The target was the DNA mismatch repair protein MutT from Mycoplasmopsis felis.

Target sequence: MEDVFFEGQNGTKFKYRVSIIIKNKNKILIASDPWSNYWYLPGGKVNLSESINNAIKRELKEELDLDVKLIKKHWLVESSFFNEFNKKQYHELSIIASVIPKNKEIFEKQEIITNINGHKLTLKWININELNQINFHPKFLVSKLKRKLPENVEVFTDFN

Starting minibinder sequence: MPDDDDEPFPFRLDDADELPEILRDGAANFLELVEASGELTPERLAAIAAARRLSRMPGAEWTPEEVASTVALFRSHRRLLNRVRRQ

The predicted pose of the binder on its target:
């Protein structure tokens, strides 16, 4: 499988991913890895010729061995940021969706540690009201998760 | 108040396929900035050694522990990178 990737003539890199909300009452599942300095929604890059729903199903199966009953899409996030570390401009599209799992075992573990191609992924449940106490991204989502999720997809723009 | 730690570092697990290139470019850029500064503290010597190692390695040979150590090192030296950039 080949993910969606290309680089513009000016060196700008394009990224396209899905980000997945999994709720258990007032808690959500969040992820981190050894090289990131923040918590984020589990998910991953969309492959070429892969639908959003199939990307979500594939990522959850790969990361959590999780099958899902229902997928609802809530946001399209467009963002642009400059990475001072490698001096590259990034243009990212992210679909934020929620799912209802088939597998109830995921609700029973407070923390899940998994290995994805040799890389450690740590996932944990956190109370939505506690998201503002940690370094969680995207920031706009902290307040939105306290309310009912949008019934229709909304566009969120995060450009400088 | 968390200032620099609240800013997103752009890497997530889904960047893993690109991390070898990202780290190589970042290490080369960091090495140029540290060498131009001229100060050789123990922290800078460690940063130079890490940057040189990463810039010469094929990305497929990097371990998750090396990536994590490199990220932590760059975060501890973010002040240096920002200071040289402002010049």
């Amino acid at each position: 499988m080949e993910d969606v990737f290309f680089e513009g003539q000016n060196g700008t890199k394009f990224k396209y991913r899905v980000s997945i909300i999994i709720k258990n009452k007032n808690k959500i599942l969040i992820a981190s890895d050894p090289w990131s300095n923040y918590w984020y929604l589990p998910g991953g890059k969309v492959n070429l010729s892969e639908s959003i729903n199939n990307a979500i199903k594939r990522e959850l199966k790969e990361e959590l061995d999780l099958d899902v009953k229902l997928i609802k899409k809530h946001w399209l996030v467009e963002s642009s940021f400059f990475n001072e570390f490698n001096k590259k401009q990034y243009h990212e599209l992210s679909i934020i969706a929620s799912v209802i799992p088939k597998n109830k075992e995921i609700f029973e573990k407070q923390e899940i540690i998994t290995n994805i191609n040799g890389h450690k992924l740590t996932l944990k449940w956190i109370n939505i009201n506690e998201l503002n106490q940690i370094n969680f991204h995207p920031k706009f989502l902290v307040s939105k998760l306290k309310r009912k999720l949008p019934e229709n997809v909304e566009v969120f723009t995060d450009f400088n | 108040m968390p200032d620099d730690d609240d800013e997103p570092f752009p890497f997530r697990l889904d960047d893993a396929d690109e991390l070898p290139e990202i780290l190589r470019d970042g290490a080369a850029n960091f090495l140029e900035l540290v060498e131009a500064s001229g100060e050789l503290t123990p922290e800078r010597l460690a940063a130079i050694a890490a940057a040189r190692r990463l810039s010469r390695m094929p990305g497929a040979e990097w371990t998750p522990e090396e990536v994590a150590s490199t990220v932590a090192l760059f975060r501890s030296h973010r002040r240096l990178l920002n200071r040289v950039r402002r010049q």

Nothing here was measured; every structure and outcome was a computed prediction.

## Variant 1

Should the binder carry proline 10, leucine 13 and glutamate 18 each to tryptophan, plus arginine 75 to valine, its affinity was predicted to fall sharply. No reliable pose emerged. Leu13 had nestled among the target's Trp35, Ile116 and Leu121, where tryptophan may have been too bulky, and Glu18's salt bridge to target Lys45 became impossible.

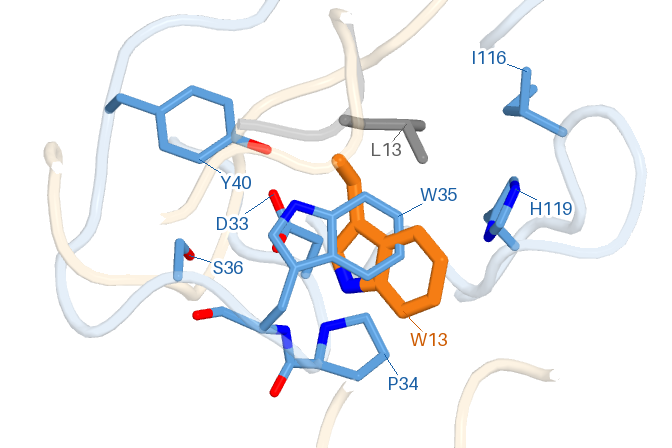
Leucine 13 to tryptophan, overlaid on the parent's pose near target Trp35 and Ile116, with the old side chain gray, the new orange and target residues blue. Throughout, dashed lines are the polar contacts of just the one model drawn; the discussion ignores those that don't recur across predictions.

## Variant 2

The sequence containing alanine 60 to arginine and tryptophan 62 to tyrosine bound much more tightly in prediction, and became the parent. Neither loop position had made steady contact. Now Arg60 brushed target Asn117, Tyr62's backbone hydrogen-bonded to target His119, and binder Asp15 gained a salt bridge to target Arg17. Together, the swaps may have seated the loop better.

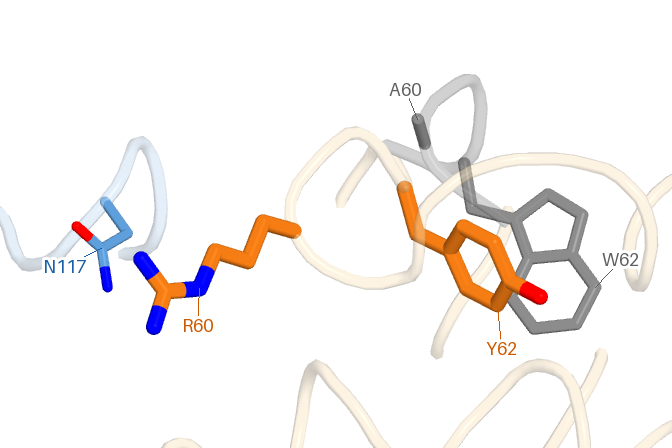
Alanine 60 to arginine and tryptophan 62 to tyrosine, with target Asn117.

## Variant 3

With phenylalanine 9 to leucine and proline 64 to aspartate, predicted affinity was seemingly far below the parent's. Position 9 remained peripheral. Asp64 hydrogen-bonded to target His119, which proline had only grazed, and to target Lys120's backbone. However, binder Asp15 lost target Arg17, so the local gains may have cost contacts elsewhere.

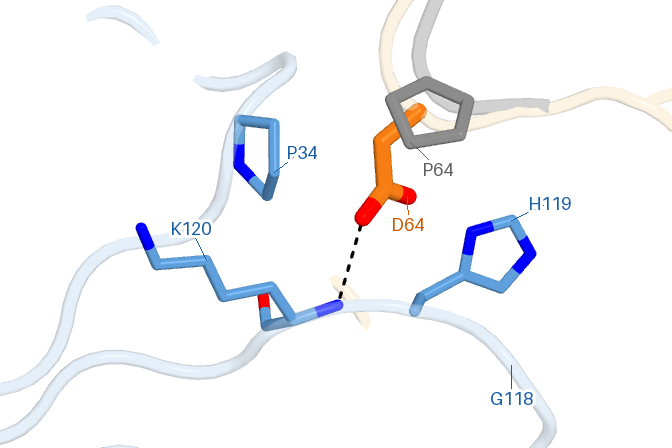
Proline 64 to aspartate, with target Pro34, His119 and Lys120.

## Variant 4

Should the binder carry leucine 13 to glutamate and asparagine 29 to aspartate, its affinity was expected to drop steeply. The pose became uncertain. Burying charge in Leu13's largely hydrophobic pocket was probably costly, and aspartate could not replace Asn29 as a hydrogen-bond donor to target Phe85's backbone.

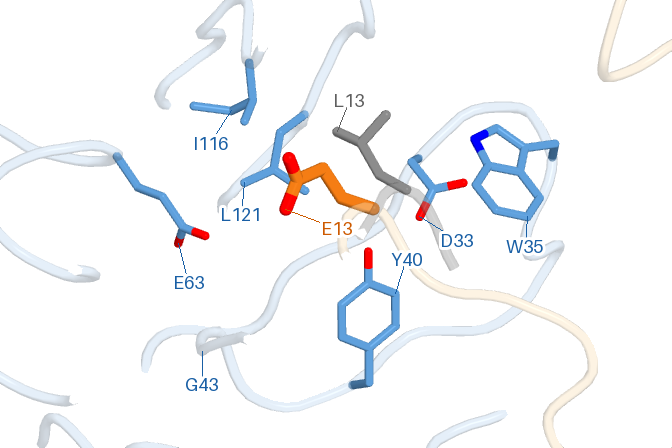
Leucine 13 to glutamate, with target Asp33, Trp35, Glu63 and Leu121.

## Variant 5

The sequence containing leucine 19 to histidine, alanine 27 to leucine, tyrosine 62 to aspartate and leucine 73 to threonine was modelled to bind far more loosely, without a dependable pose. Leu19 had rested against target Trp35, and Leu73 against target Phe85. More polar replacements plausibly suited these aromatic surfaces less well.

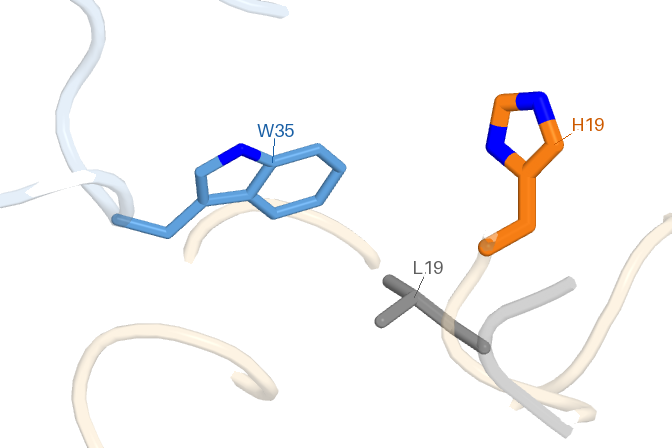
Leucine 19 to histidine, overlaid on the parent's pose beside target Trp35.

## Variant 6

Leucine 19 to methionine with histidine 77 to phenylalanine seemingly left predicted affinity far below the parent's. Met19 still met target Trp35, but Phe77 lost histidine's contacts with target Glu84 and Phe85. The binder's Asp15 also released target Arg17, and its Tyr62 lost the hydrogen bond to target His119, suggesting a wider shift.

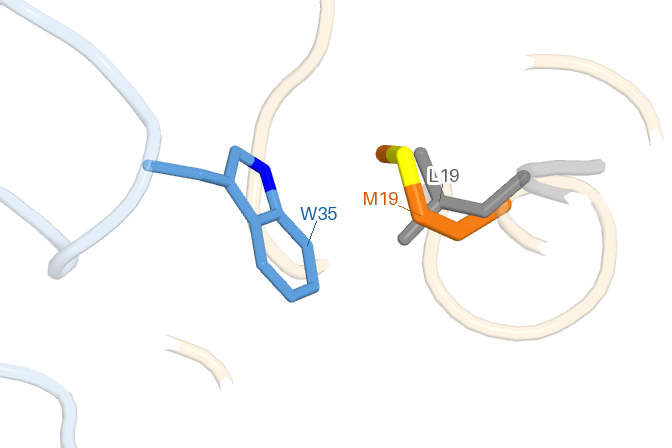
Leucine 19 to methionine, beside target Trp35.

## Variant 7

Should the binder carry aspartate 25 to glutamate and alanine 49 to glutamate, its affinity was predicted to hold about steady, so the parent stayed. The longer Glu25 kept touching target Asn86 and added a salt bridge to target Lys88, perhaps too exposed to matter. Position 49 remained outside the interface.

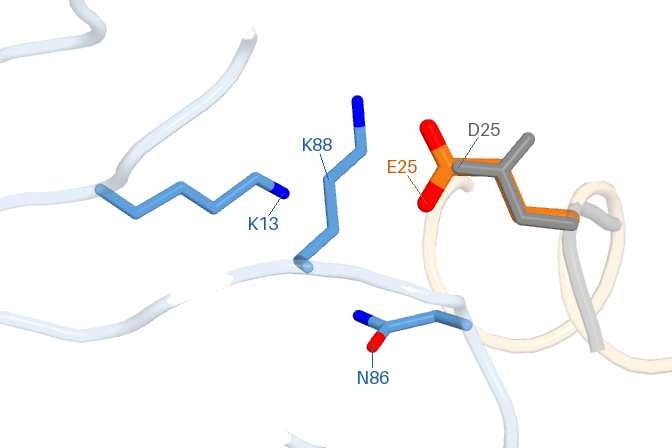
Aspartate 25 to glutamate, with target Lys13, Asn86 and Lys88.

## Variant 8

The sequence containing leucine 13 to arginine, glutamate 21 to alanine, arginine 60 to asparagine and leucine 81 to phenylalanine bound much more loosely in the model. Arg13 kept leucine's pocket contacts and reached target Glu63, though that may not have repaid burying a charge. Ala21 gave up the salt bridge to target Lys13, Asn60 left target Asn117, and Phe81 only skimmed target Glu84. Binder Asp15 lost target Arg17.

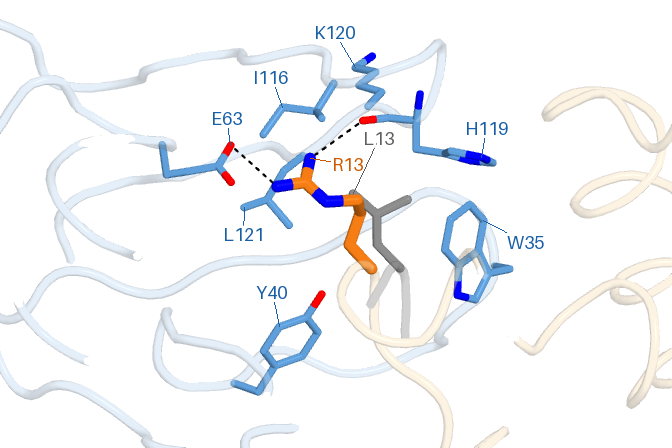
Leucine 13 to arginine, with target Trp35, Tyr40, Glu63 and His119.

## Variant 9

With alanine 16 to isoleucine, leucine 19 to methionine, phenylalanine 74 to tyrosine and histidine 77 to phenylalanine, predicted affinity was seemingly higher than the parent's, and this variant replaced it. Ile16 lay against target Trp35 and His119, where alanine had hardly reached. Met19 stayed on target Trp35, while Tyr74 and Phe77 both held target Phe85. Since Met19 and Phe77 alone had fared poorly in variant 6, Ile16, Tyr74 or both apparently made the difference, perhaps by filling gaps.

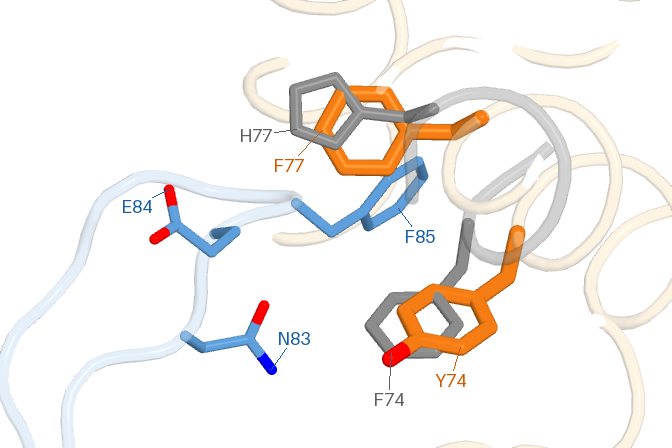
Histidine 77 to phenylalanine and phenylalanine 74 to tyrosine, with target Asn83, Glu84 and Phe85.

## Variant 10

Should the binder carry phenylalanine 9 to asparagine and leucine 23 to phenylalanine, its computed affinity would fall greatly. No trustworthy pose remained. In the new parent, Phe9 leaned on target Trp35, an aromatic contact that small, polar asparagine could hardly imitate. Phe23 may have crowded target Phe85, which leucine had just grazed.

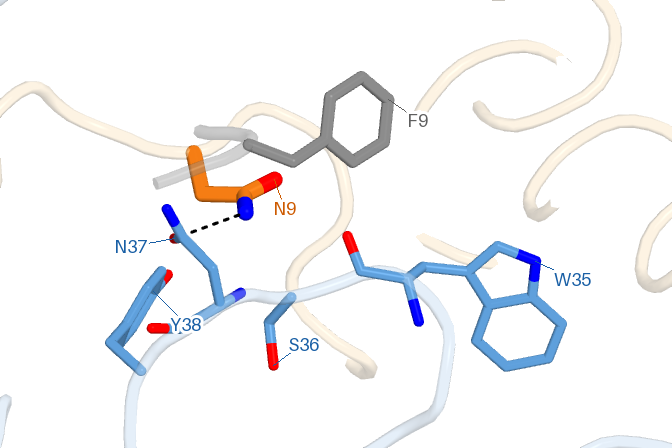
Phenylalanine 9 to asparagine, with target Trp35, Asn37 and Tyr38.

## Variant 11

The sequence containing glycine 26 to methionine, asparagine 29 to aspartate, tyrosine 62 to leucine and phenylalanine 77 to arginine was predicted to bind far more loosely, with no settled pose. Gly26, Asn29 and Phe77 had all bordered target Phe85, so added bulk, a missing donor or new charge could each have disturbed that patch.

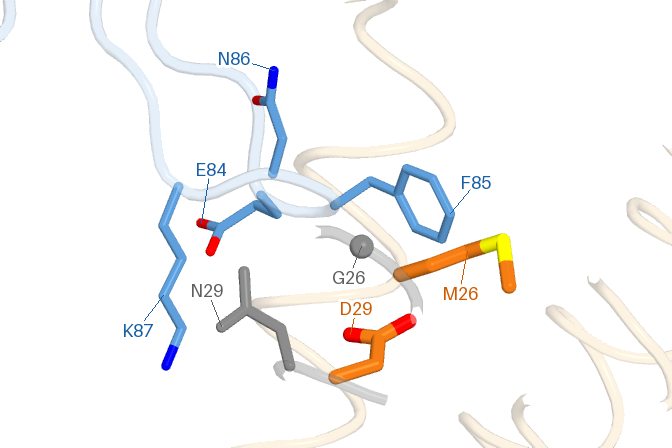
Asparagine 29 to aspartate and glycine 26 to methionine, overlaid on the parent's pose near target Phe85, Asn86 and Lys87.

## Variant 12

For phenylalanine 9 to tyrosine, glutamate 18 to valine, aspartate 25 to phenylalanine and arginine 85 to asparagine, modelled affinity was seemingly far lower than the parent's. The binder could not be placed reliably. Neutral replacements ruled out salt bridges from binder Glu18 to target Lys45 and binder Arg85 to target Glu84, plausibly outweighing the added hydroxyl near target Trp35.

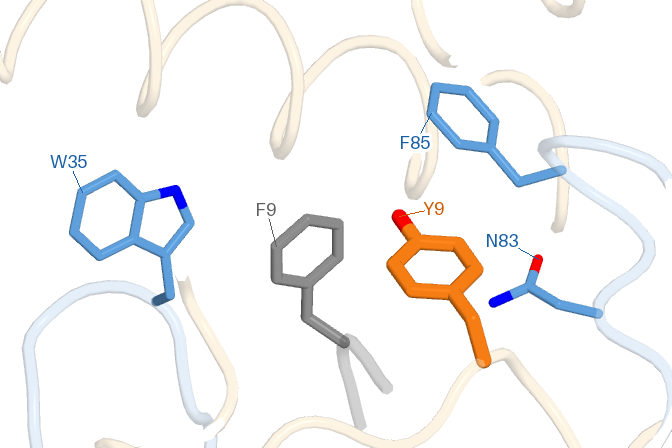
Phenylalanine 9 to tyrosine, overlaid on the parent's pose near target Trp35, Asn83 and Phe85.

## Variant 13

Should the binder carry aspartate 25 to glutamate, glycine 59 to alanine, leucine 73 to phenylalanine and tyrosine 74 to phenylalanine, its affinity was expected to fall sharply. Glu25, Ala59 and Phe74 preserved their predecessors' contacts, but the bulkier Phe73 lost target Phe85. Binder Phe9 also left target Trp35, and binder Asp15 left target Arg17, suggesting a shifted fit.

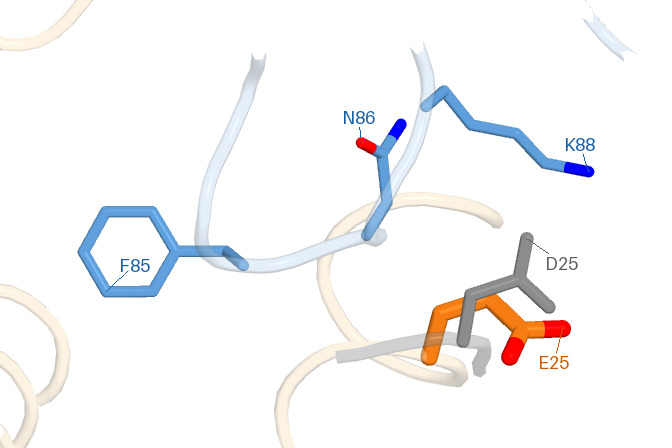
Aspartate 25 to glutamate, with target Phe85, Asn86 and Lys88.

## Variant 14

The sequence containing phenylalanine 9 to leucine, arginine 56 to glutamate, tyrosine 62 to tryptophan and tyrosine 74 to phenylalanine bound much more loosely in prediction. Leu9 traded contact with target Trp35 for a backbone hydrogen bond to target Tyr38. Glu56 and Trp62 made no lasting contact, while Phe74 stayed on target Phe85. Binder Phe11 lost target Asn83 and Tyr90, and binder Asp15 lost target Arg17, so their loop had probably moved.

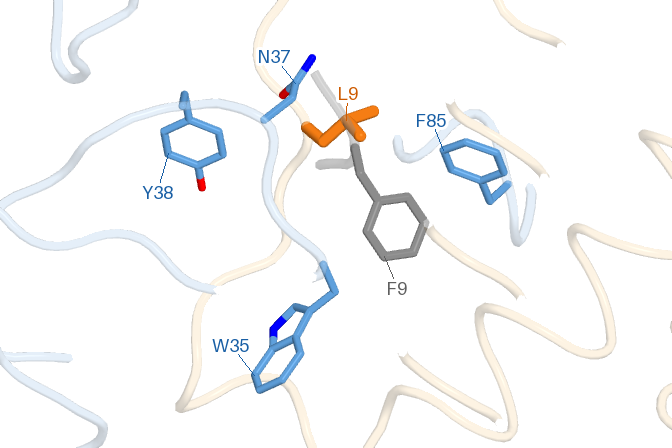
Phenylalanine 9 to leucine, with target Trp35, Tyr38 and Phe85.

## Variant 15

With aspartate 15 to proline, isoleucine 16 to valine, glycine 26 to phenylalanine and arginine 78 to tyrosine, predicted affinity was seemingly far below the parent's, and the pose was unresolved. Proline could not supply Asp15's salt bridges to target Lys15, Arg17 and Lys45. Valine offered target Trp35 less surface, and Phe26 may have collided with target Phe85.

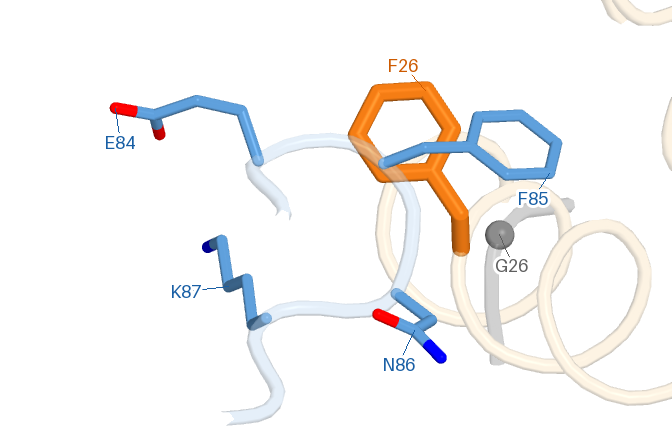
Glycine 26 to phenylalanine, overlaid on the parent's pose near target Phe85 and Asn86.

## Variant 16

Should the binder carry glutamate 21 to serine and phenylalanine 77 to arginine, its affinity was predicted to fall steeply. Ser21 forfeited the salt bridge to target Lys13. Arg77 still touched target Phe85 and hydrogen-bonded to target Glu84's backbone, but sat near target Lys87, which probably repelled it. Binder Asp15 again lost target Arg17.

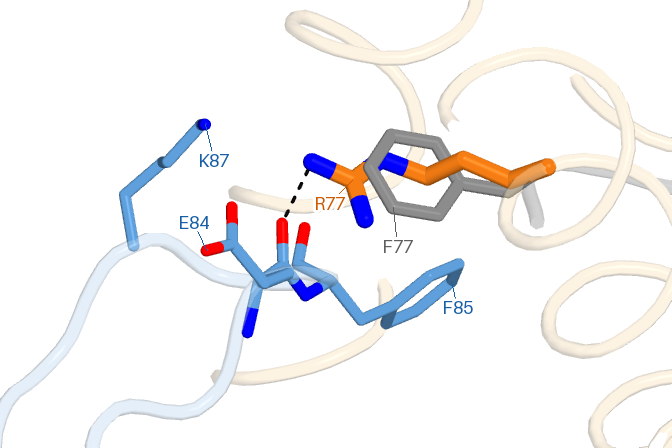
Phenylalanine 77 to arginine, with target Glu84, Phe85 and Lys87.

## What the predictions favored

Variant 9, which also carried the swaps of variant 2, was best overall, with a confidently modelled interface and far stronger predicted binding than the start.

Final sequence: MPDDDDEPFPFRLDDIDEMPEILRDGAANFLELVEASGELTPERLAAIAAARRLSRMPGREYTPEEVASTVALYRSFRRLLNRVRRQ

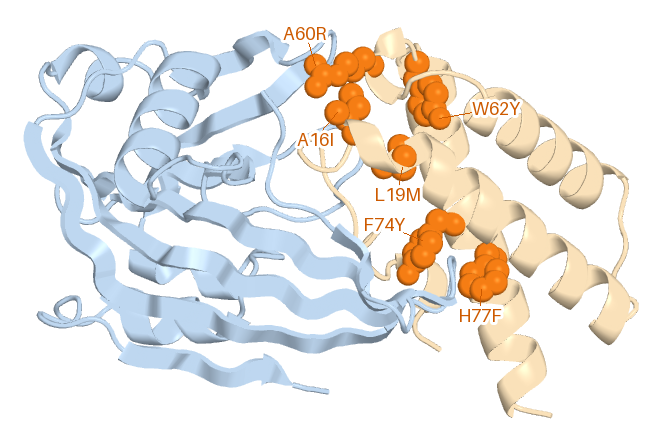
The whole final complex, with the target pale blue, the binder pale orange and side chains differing from the start as orange spheres.

Because swaps always came in groups, single-position preferences remained inferences. The predictions favored hydrophobic cover for the target's exposed aromatics: binder Phe9, Ile16, Met19, Val67 and Val71 around target Trp35, and binder Ile22, Leu73, Tyr74 and Phe77 around target Phe85. Binder Leu13 filled the pocket beside target Ile116 and Leu121, while the binder loop carrying Arg60 and Tyr62 approached target Asn117 and His119.

They also favored acids at binder positions 14, 15, 18 and 21, facing the target's Lys13, Lys15, Arg17 and Lys45. Every much weaker variant that retained a pose had lost binder Asp15's bridge to target Arg17. Binder Asn29 supplied a donor for target Phe85's backbone, and binder Arg85 paired with target Glu84.

The predictions disfavored variants with charge or extra bulk at binder position 13, large residues at 26, arginine at 77, a replacement for Phe9, or new polar contacts gained at the expense of established ones.